# Substitutions in a minibinder against a fungal peptide-methionine (R)-S-oxide reductase

Target, a fungal peptide-methionine (R)-S-oxide reductase: MTSYPVQKTPQEWQAILTPEQYRILRLKGTEPPGSGVYDKHYPSKGIYRCAGCDAPLYKASHKFSSGCGWPAYYDCIPGAVERHEDRSHGMVRTEIVCARCGGHLGHVFKGEGFPTPTDERHCVNSISLRFTEDEEEAGEGKKDEEGENKA

Starting minibinder, 68 residues: QRRRRLREKDFDSARELFDFYLEYMKNGGEPLAPEAFASSRLEKMSDEQLEKYFKKNGLGYKLYVYED

Predicted structure:
């Protein structure tokens, strides 16, 4: 049993989540394949955050094309997700949740052989996520502008 | 609400289950936990590779499907 830093009552969650977000994040639902706004979403930068508590979960660079119908990530921001056994329906899958609020994200699978840096596919519901293009500050622009001329 | 019954199908191997899954999805079926089998890489696996994938991910030789 895990105690999360962000805890809210069902009523409090329902006050800030859409019905669909609540069904997936709190009731462990799954969005239909191919239906999510982030399924075919491949930004060059940015962060996918928990739609419930806004914790950063995945970087844009973690996302890859799996062909499964859900957003797929080969890694997460360190410490961002927790794993739990899911013994439902005669399987022992690995559920992944937001480490900050316990919101359901999906499941992780291993050994599929995708040409990615890890042996994992975090299969995540778009509804559980909110994407932002942050990382504007911190001087990265100035270093990246370091005068690389066109030649 | 679920008017259809959830039924357990038993198989003798990962290959038999996966081949059934592919045909079932092709015909518009709705199995439980489809994300476990939806990866495009699984179709390229040998029988031995598929068995390793099943064991690594806690998948047995049972598939739960909705049928009337």
């Amino acid at each position: 049993m895990t105690s999360y830093p962000v805890q809210k009552t069902p009523q409090e969650w329902q006050a800030i989540l859409t019905p669909e977000q609540y069904r997936i994040l709190r009731l462990k639902g799954t969005e239909p394949p191919g239906s999510g706004v982030y399924d075919k979403h491949y930004p060059s930068k940015g962060i996918y955050r928990c739609a419930g508590c806004d914790a950063p979960l995945y970087k844009a660079s973690h996302k890859f094309s799996s062909g499964c119908g859900w957003p797929a990530y080969y890694d997460c921001i360190p410490g961002a997700v927790e794993r739990h056994e899911d013994r439902s329906h005669g399987m022992v899958r690995t559920e992944i949740v937001c480490a900050r609020c316990g919101g359901h994200l999906g499941h992780v699978f291993k050994g599929e052989g995708f040409p990615t840096p890890t042996d994992e596919r975090h299969c995540v519901n778009s509804i559980s996520l909110r994407f932002t293009e942050d990382e504007e500050e911190a001087g990265e622009g100035k270093k990246d502008e370091e005068g690389e001329n066109k030649a | 609400q679920r008017r259809r019954r959830l039924r357990e199908k038993d198989f003798d191997s990962a290959r038999e289950l996966f081949d059934f899954y592919l045909e079932y999805m092709k015909n518009g079926g709705e199995p439980l936990a489809p994300e476990a089998f939806a990866s495009s890489r699984l179709e390229k696996m040998s029988d031995e590779q598929l068995e390793k994938y099943f064991k690594k991910n806690g998948l047995g030789y049972k598939l739960y499907v909705y049928e009337d």

All structures here are computed, and each outcome is a prediction drawn from a modelled interface rather than a measurement.

The site spans target strands bearing Arg93, His107, Phe109, Lys110, Arg121 and Cys123, along with loops around Trp70, Met91 and Phe114. In the starting design, binder helix 2 lies against target Trp70 and the strands, helix 3 reaches Glu112 and Phe114, and helix 4 meets Phe109 and Lys110. Each variant is built from and compared with the reference, meaning the best design so far.

## Helix 2 and its surroundings

Variant 1 combines A36P, G58D and Y64Q. In the reference, binder Ala36 rests on target Phe109, Gly58 shares a backbone hydrogen bond with target Val92, and Tyr64 lies against target His89. The set is predicted to be tolerated, and the reference stays. All three new residues keep the same partners, although Asp58 touches Val92 without the hydrogen bond. New contacts from binder Ala33 and Phe37 may offset this and other losses.

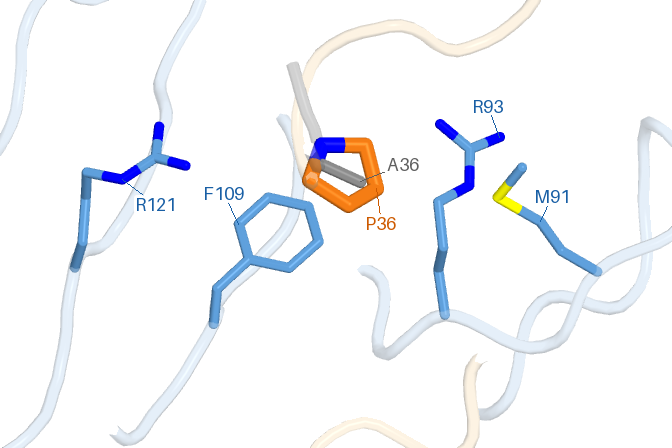
A36P near target Met91, Arg93, Phe109 and Arg121, with the old side chain in gray, the new one in orange and target residues in blue. In every panel, a dashed line is a polar contact in that particular model; the description keeps to bonds found in a majority of the models.

Variant 2 carries E35D, A36N and S39H. Binder Glu35 lies against target Trp70, Phe109 and Cys123, forms a salt bridge with Arg93, and hydrogen-bonds to His107 and, through backbone, to Arg121. Binder Ala36 touches target Phe109, and Ser39 touches target Glu112 and Phe114. The prediction is strongly damaging, with no reliable placement of the binder. Aspartate is one methylene shorter than glutamate and may not reach the same partners, but its effect is not isolated.

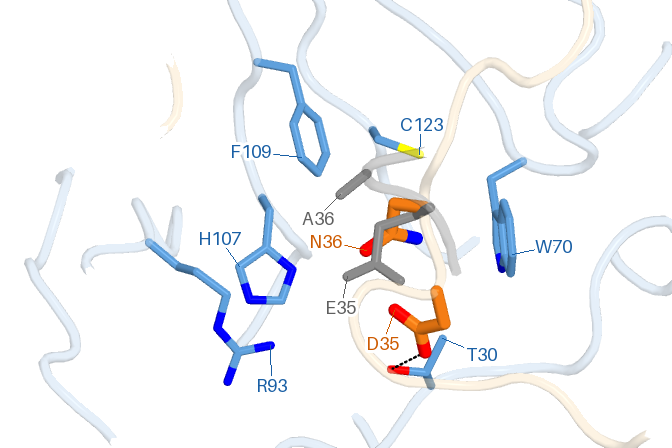
E35D and A36N with target Trp70, Arg93, His107 and Phe109.

Variant 3 makes the single substitution L32A in the loop before helix 2, where leucine contacts target His89. It is predicted to be advantageous and becomes the reference. Alanine still reaches His89, while binder Phe37 gains contact with target Met91 and binder Met45 leaves target Glu112. The smaller side chain may let helix 2 settle more favorably.

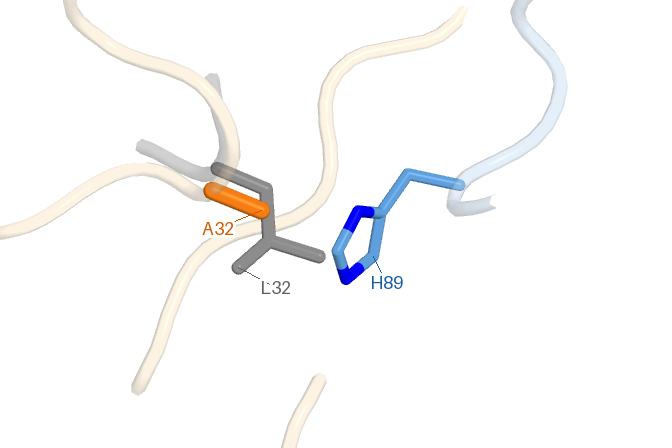
L32A beside target His89.

## Helix 4, strand 2 and the flanking target loops

Variant 4 introduces A38V, K56H and N57E. Binder Ala38 touches target Cys68. In helix 4, Lys56 contacts target Lys110 and pairs with Asp119, while binder Asn57 rests on target Phe109 and hydrogen-bonds to the Lys110 backbone. These changes are predicted to be severely damaging, and no dependable complex emerges. One possible cause is that glutamate cannot donate a hydrogen bond as the asparagine amide can.

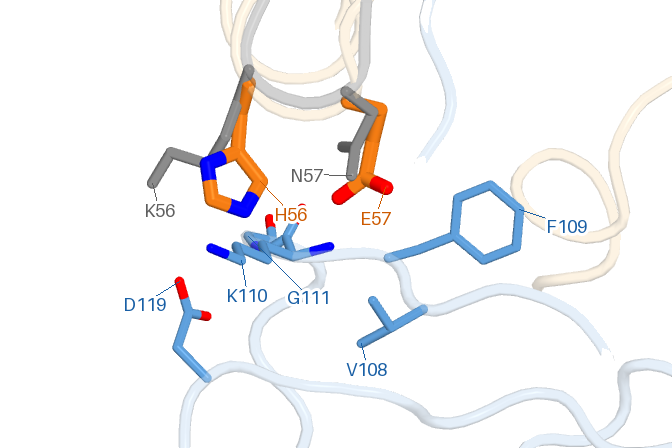
N57E and K56H laid onto the earlier design's pose, near target Phe109, Lys110 and Asp119.

Variant 5, Y64P, replaces the strand 2 tyrosine that contacts target His89. The substitution is predicted to be damaging. Proline keeps His89 and adds target Met91, so the contacts do not explain the result. Lacking a backbone NH, it may disturb the strand in this sequence background.

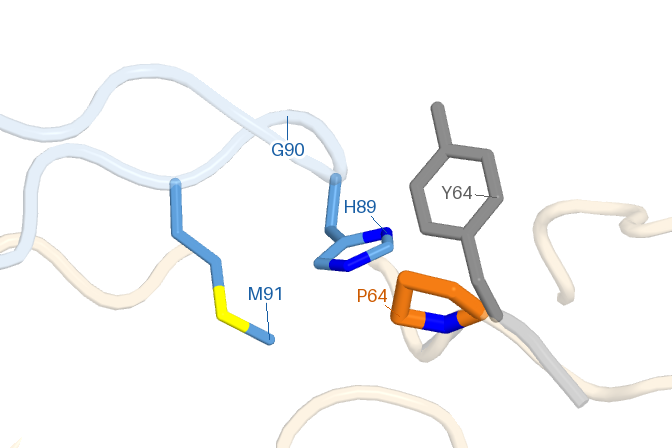
Y64P with target His89, Gly90 and Met91.

Variant 6 joins A38W, R41H and K56A. Binder Ala38 sits on target Cys68, and Lys56 pairs with target Asp119. In helix 3, Arg41 hydrogen-bonds to the backbone of target Glu112 and Gly113 and lies along Glu112 and Phe114. The predicted effect is highly damaging. Tryptophan adds contact with target Trp70, but histidine keeps only Phe114 and the Asp119 salt bridge disappears. Lost arginine hydrogen bonds or crowding at position 38 could be responsible.

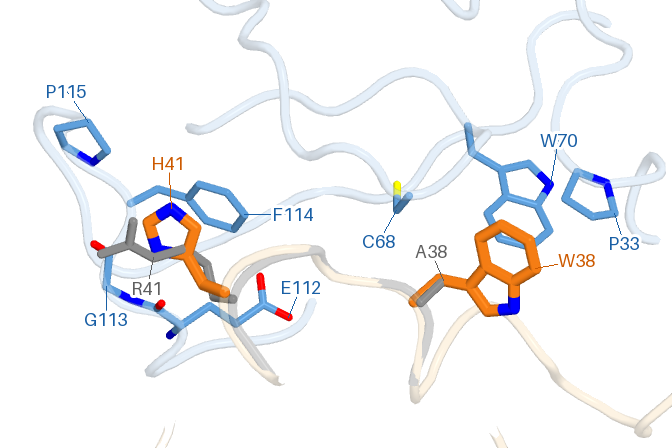
R41H and A38W with target Cys68, Trp70, Glu112 and Phe114.

In variant 7, A38L, N57L and G58S alter the binder residues that meet, respectively, target Cys68, Phe109 and Lys110, and the Val92 backbone. Together they are predicted to be strongly damaging, and the binding mode is uncertain. Leucine resembles asparagine in size but has no side-chain hydrogen-bonding group, which may contribute.

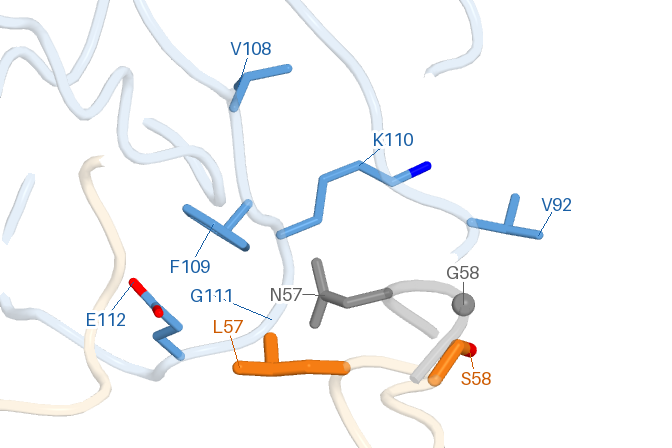
N57L and G58S near target Val92, Phe109 and Lys110.

## The target strands and the Glu112 loop

Variant 8 comprises L6S, E35L and R41I. Binder Leu6, in strand 1, only grazes target His89, whereas Glu35 bonds to target Arg93, His107 and Arg121, and Arg41 bonds to the target's Glu112 loop. This variant is predicted to be severely damaging. The binder shifts, Ser6 has no lasting contact, Leu35 touches only target Met91, and Ile41 keeps its packing without hydrogen bonds. Hydrophobic contact seems a poor replacement for these polar interactions.

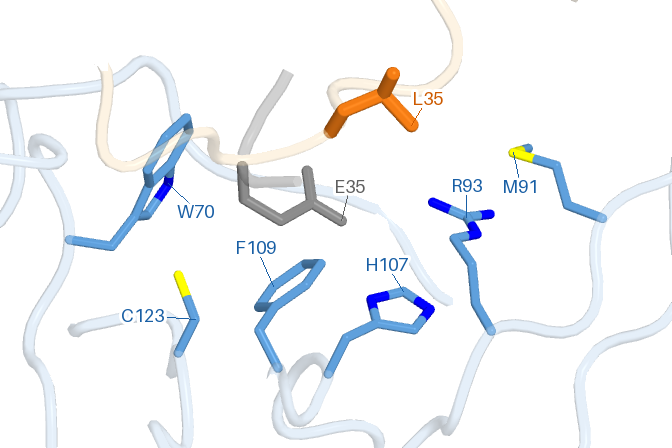
E35L among target Trp70, Met91, Arg93, His107 and Phe109.

Variant 9 makes S39H, R41V and Y64N. Binder Ser39 and Arg41 both engage target Glu112 and Phe114, and Tyr64 meets target His89. A strongly damaging effect is predicted. Asn64 gains a hydrogen bond to the His89 backbone, but His39 disengages and Val41 offers only packing. Binder Ala33, Pro34 and Glu35 also lose contacts, suggesting that the disturbance spreads to helix 2.

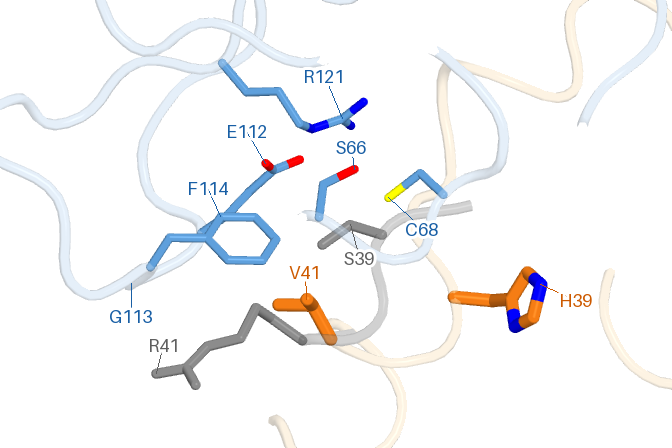
R41V and S39H with target Cys68, Glu112, Gly113 and Phe114.

Variant 10 contains N57V, L59M and Y64E. Binder Asn57 bonds to the target Lys110 backbone, the loop residue Leu59 touches target Met91, and Tyr64 touches target His89. The combination is predicted to be highly damaging and yields no trustworthy pose. Valine cannot reproduce the amide hydrogen bond, a plausible but unisolated cause.

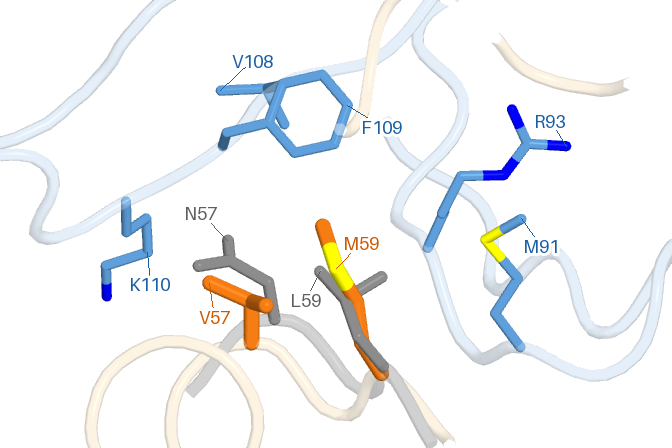
N57V and L59M near target Met91, Phe109 and Lys110.

Variant 11 brings together S40A, N57L and L59I. Binder Ser40 and Asn57 hydrogen-bond to the backbones of target Ser66 and Lys110, respectively, and Leu59 rests on target Met91. The outcome is predicted to be strongly damaging. Ala40 loses contact and Ile59 keeps Met91. Leu57 stays on target Phe109 but trades the Lys110 bond for a backbone bond to Val92, while binder Lys56 and Gly58 lose their interactions. The end of helix 4 appears to rearrange.

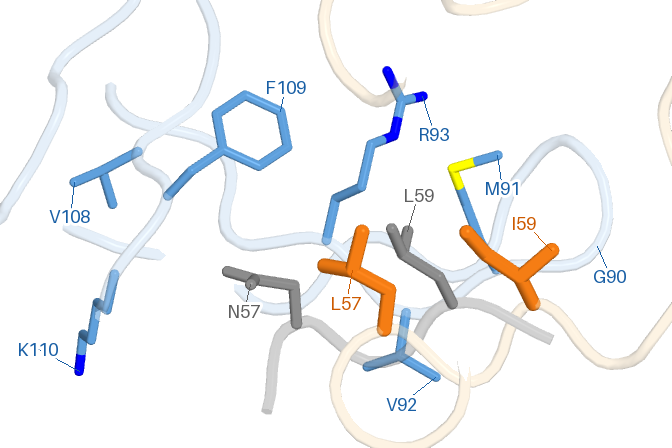
N57L and L59I with target Met91, Val92, Phe109 and Lys110.

Variant 12 has F37I, L42H and N57L. Binder Phe37 contacts target Met91, Leu42 in helix 3 brushes target Glu112, and Asn57 engages target Phe109 and Lys110. The set is predicted to be severely damaging, leaving the binder without a well-defined position. Loss of asparagine is again a candidate, though the other substitutions could disturb the binder's own packing.

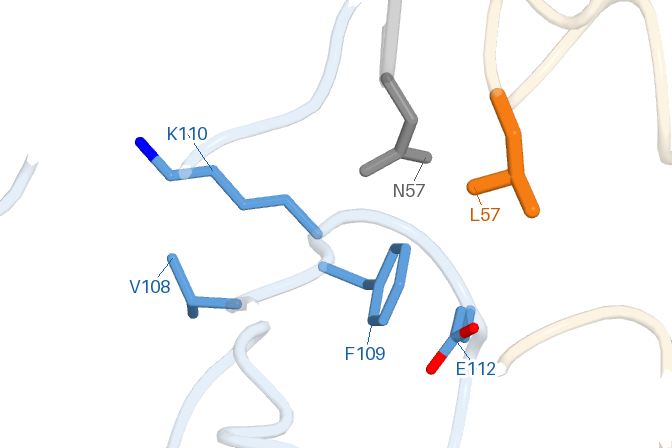
N57L beside target Val108, Phe109, Lys110 and Glu112.

## Binder strand 1 and the surface around target Phe109

Variant 13, D10T, changes a strand 1 residue with no persistent target contact. It is predicted to be tolerated and is not carried forward. Threonine also stays clear of the target, which probably explains the neutral result.

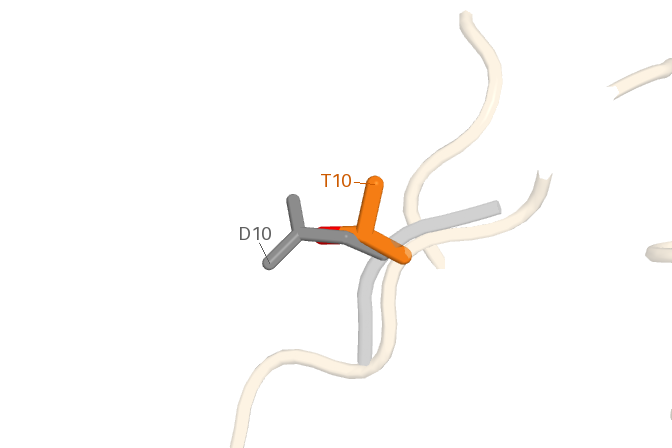
D10T, with no target residue close enough to be drawn.

Variant 14 combines A36F, L42N and N57E. Binder Ala36 and Asn57 both lie on target Phe109, and Leu42 lightly touches target Glu112. The prediction is highly damaging, and the complex cannot be modelled with confidence. A large ring and a new charge may both fit poorly beside Phe109.

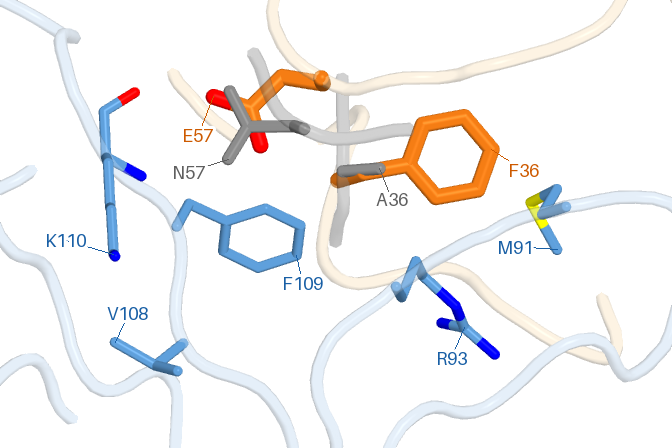
N57E and A36F near target Met91, Arg93, Phe109 and Lys110.

Variant 15 makes G58F alone, at the loop glycine whose backbone bonds to target Val92. It is predicted to be strongly damaging. Phenylalanine reaches target Arg93 and Phe109, the hydrogen bond is lost, and binder Leu59 moves from target Met91 to Val92. Because aspartate also lost this bond in the tolerated variant 1, the bulk of the ring is the likelier cause.

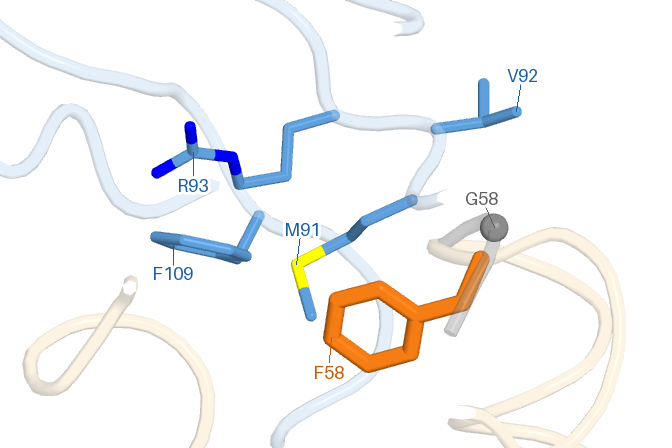
G58F with target Met91, Val92, Arg93 and Phe109.

## The target loops around the site

Variant 16 introduces Y21F, A38S and S40P. Binder Tyr21, in helix 1, has no stable target contact, Ala38 touches target Cys68, and Ser40 bonds to the target Ser66 backbone. The trio is predicted to be advantageous and forms the new reference. Phe21 remains off the interface, Ser38 keeps Cys68, and Pro40 lies against target Gly67 and Cys68, while binder Ser39 leaves target Phe114. Proline may stabilize the start of helix 3 while adding packing, although no single substitution can be credited.

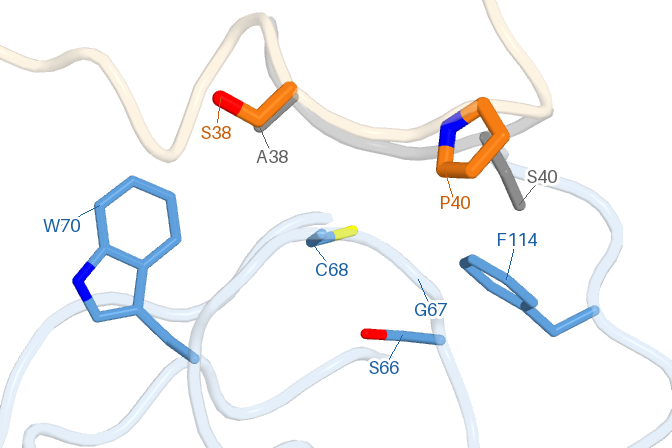
A38S and S40P with target Ser66, Gly67, Cys68 and Trp70.

Variant 17 carries A33W, R41F and Y64L. The binder loop residue Ala33 touches target Met91 and Arg93, Arg41 bonds to the backbone of target Glu112 and Gly113, and Tyr64 meets target His89. A severely damaging effect is predicted. Trp33 adds His89 and Leu64 retains it, but binder Ala32 and Pro40 lose contact with target His89 and Gly67, respectively. Phe41 covers the Glu112 loop without hydrogen bonds, so aromatic packing may not compensate for the lost guanidinium group.

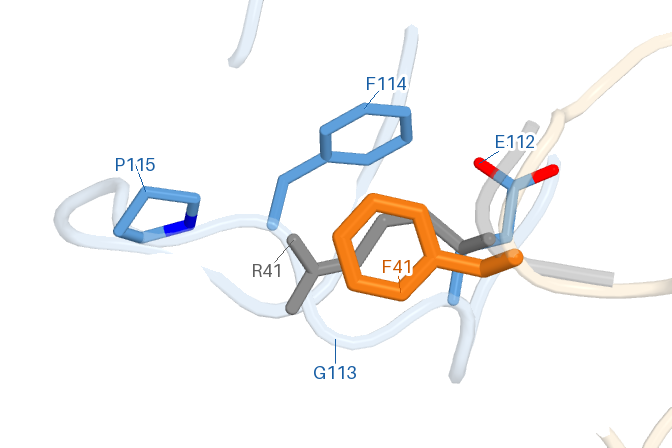
R41F against target Glu112, Gly113, Phe114 and Pro115.

Variant 18 makes K9Y in strand 1 and G60T and E67V in loops, all at positions without sustained target contact. These substitutions are predicted to be advantageous, and all three enter the reference. Thr60 forms a hydrogen bond to the backbone of target Gly90, while Tyr9 and Val67 stay off the interface. The new bond is the most direct explanation, though effects within the binder are also possible.

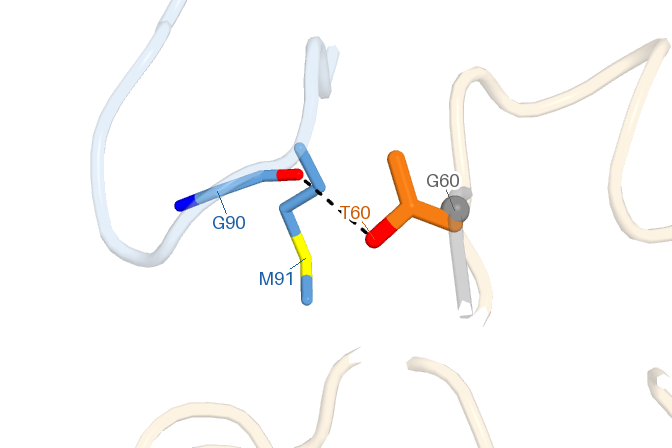
G60T beside target Gly90 and Met91.

Variant 19 comprises P34A, K56E and Y64P. Binder Pro34, in helix 2, rests on target Trp70, Lys56 pairs with target Asp119, and Tyr64 contacts target His89. The set is predicted to be tolerated, leaving the reference unchanged. Ala34 only skims Trp70, Glu56 grazes target Lys110 and Gly111, and Pro64 keeps His89. Binder Pro40 loses target Cys68, and Thr60 loses its hydrogen bond. The contacts do not explain why so little changes, and the earlier cost of Y64P may depend on context.

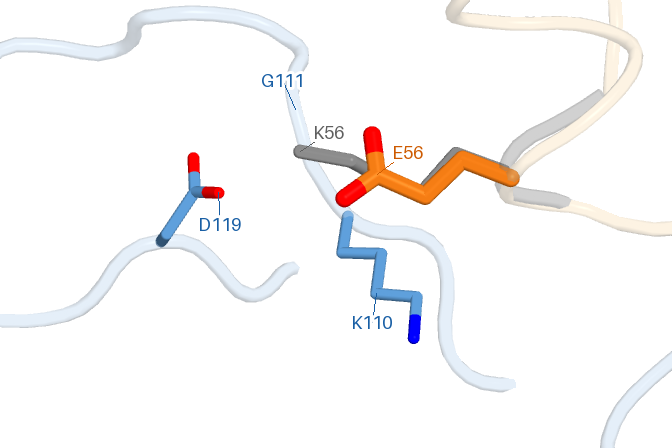
K56E near target Lys110, Gly111 and Asp119.

## The whole interface

The best design is variant 18, which carries K9Y, Y21F, L32A, A38S, S40P, G60T and E67V. Together these are predicted to be highly advantageous relative to the start, and the interface is modelled with confidence.

Final sequence: QRRRRLREYDFDSARELFDFFLEYMKNGGEPAAPEAFSSPRLEKMSDEQLEKYFKKNGLTYKLYVYVD

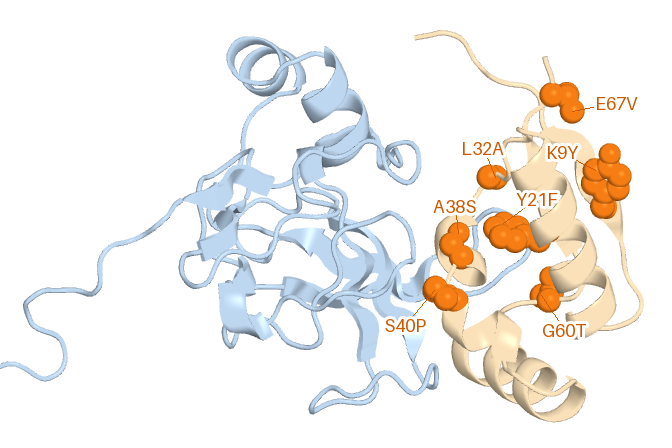
The final complex, with the target in pale blue, the binder in pale orange and side chains that differ from the start as orange spheres.

The predictions favor three polar anchors on the binder. Glu35 supplies a carboxylate long enough to reach target Arg93 and His107, Arg41 donates hydrogen bonds to the backbone of target Glu112 and Gly113, and Asn57 places a neutral amide at target Phe109 and the Lys110 backbone. Every variant replacing one of them is predicted to be strongly damaging, although each also carries other substitutions.

Around these anchors, the favored binder has small residues at positions 32 and 38, facing target His89 and Cys68, with proline at 40 and threonine at 60. Of these gains, only L32A is tested alone. Binder position 64 accepts some variation, and both the Lys56 salt bridge and the Thr60 hydrogen bond appear dispensable in at least one combination. The predictions argue against a bulky ring at position 58, against exchanging the polar anchors for hydrophobic residues and, more tentatively, against large side chains at positions 33, 36, 38 and 39.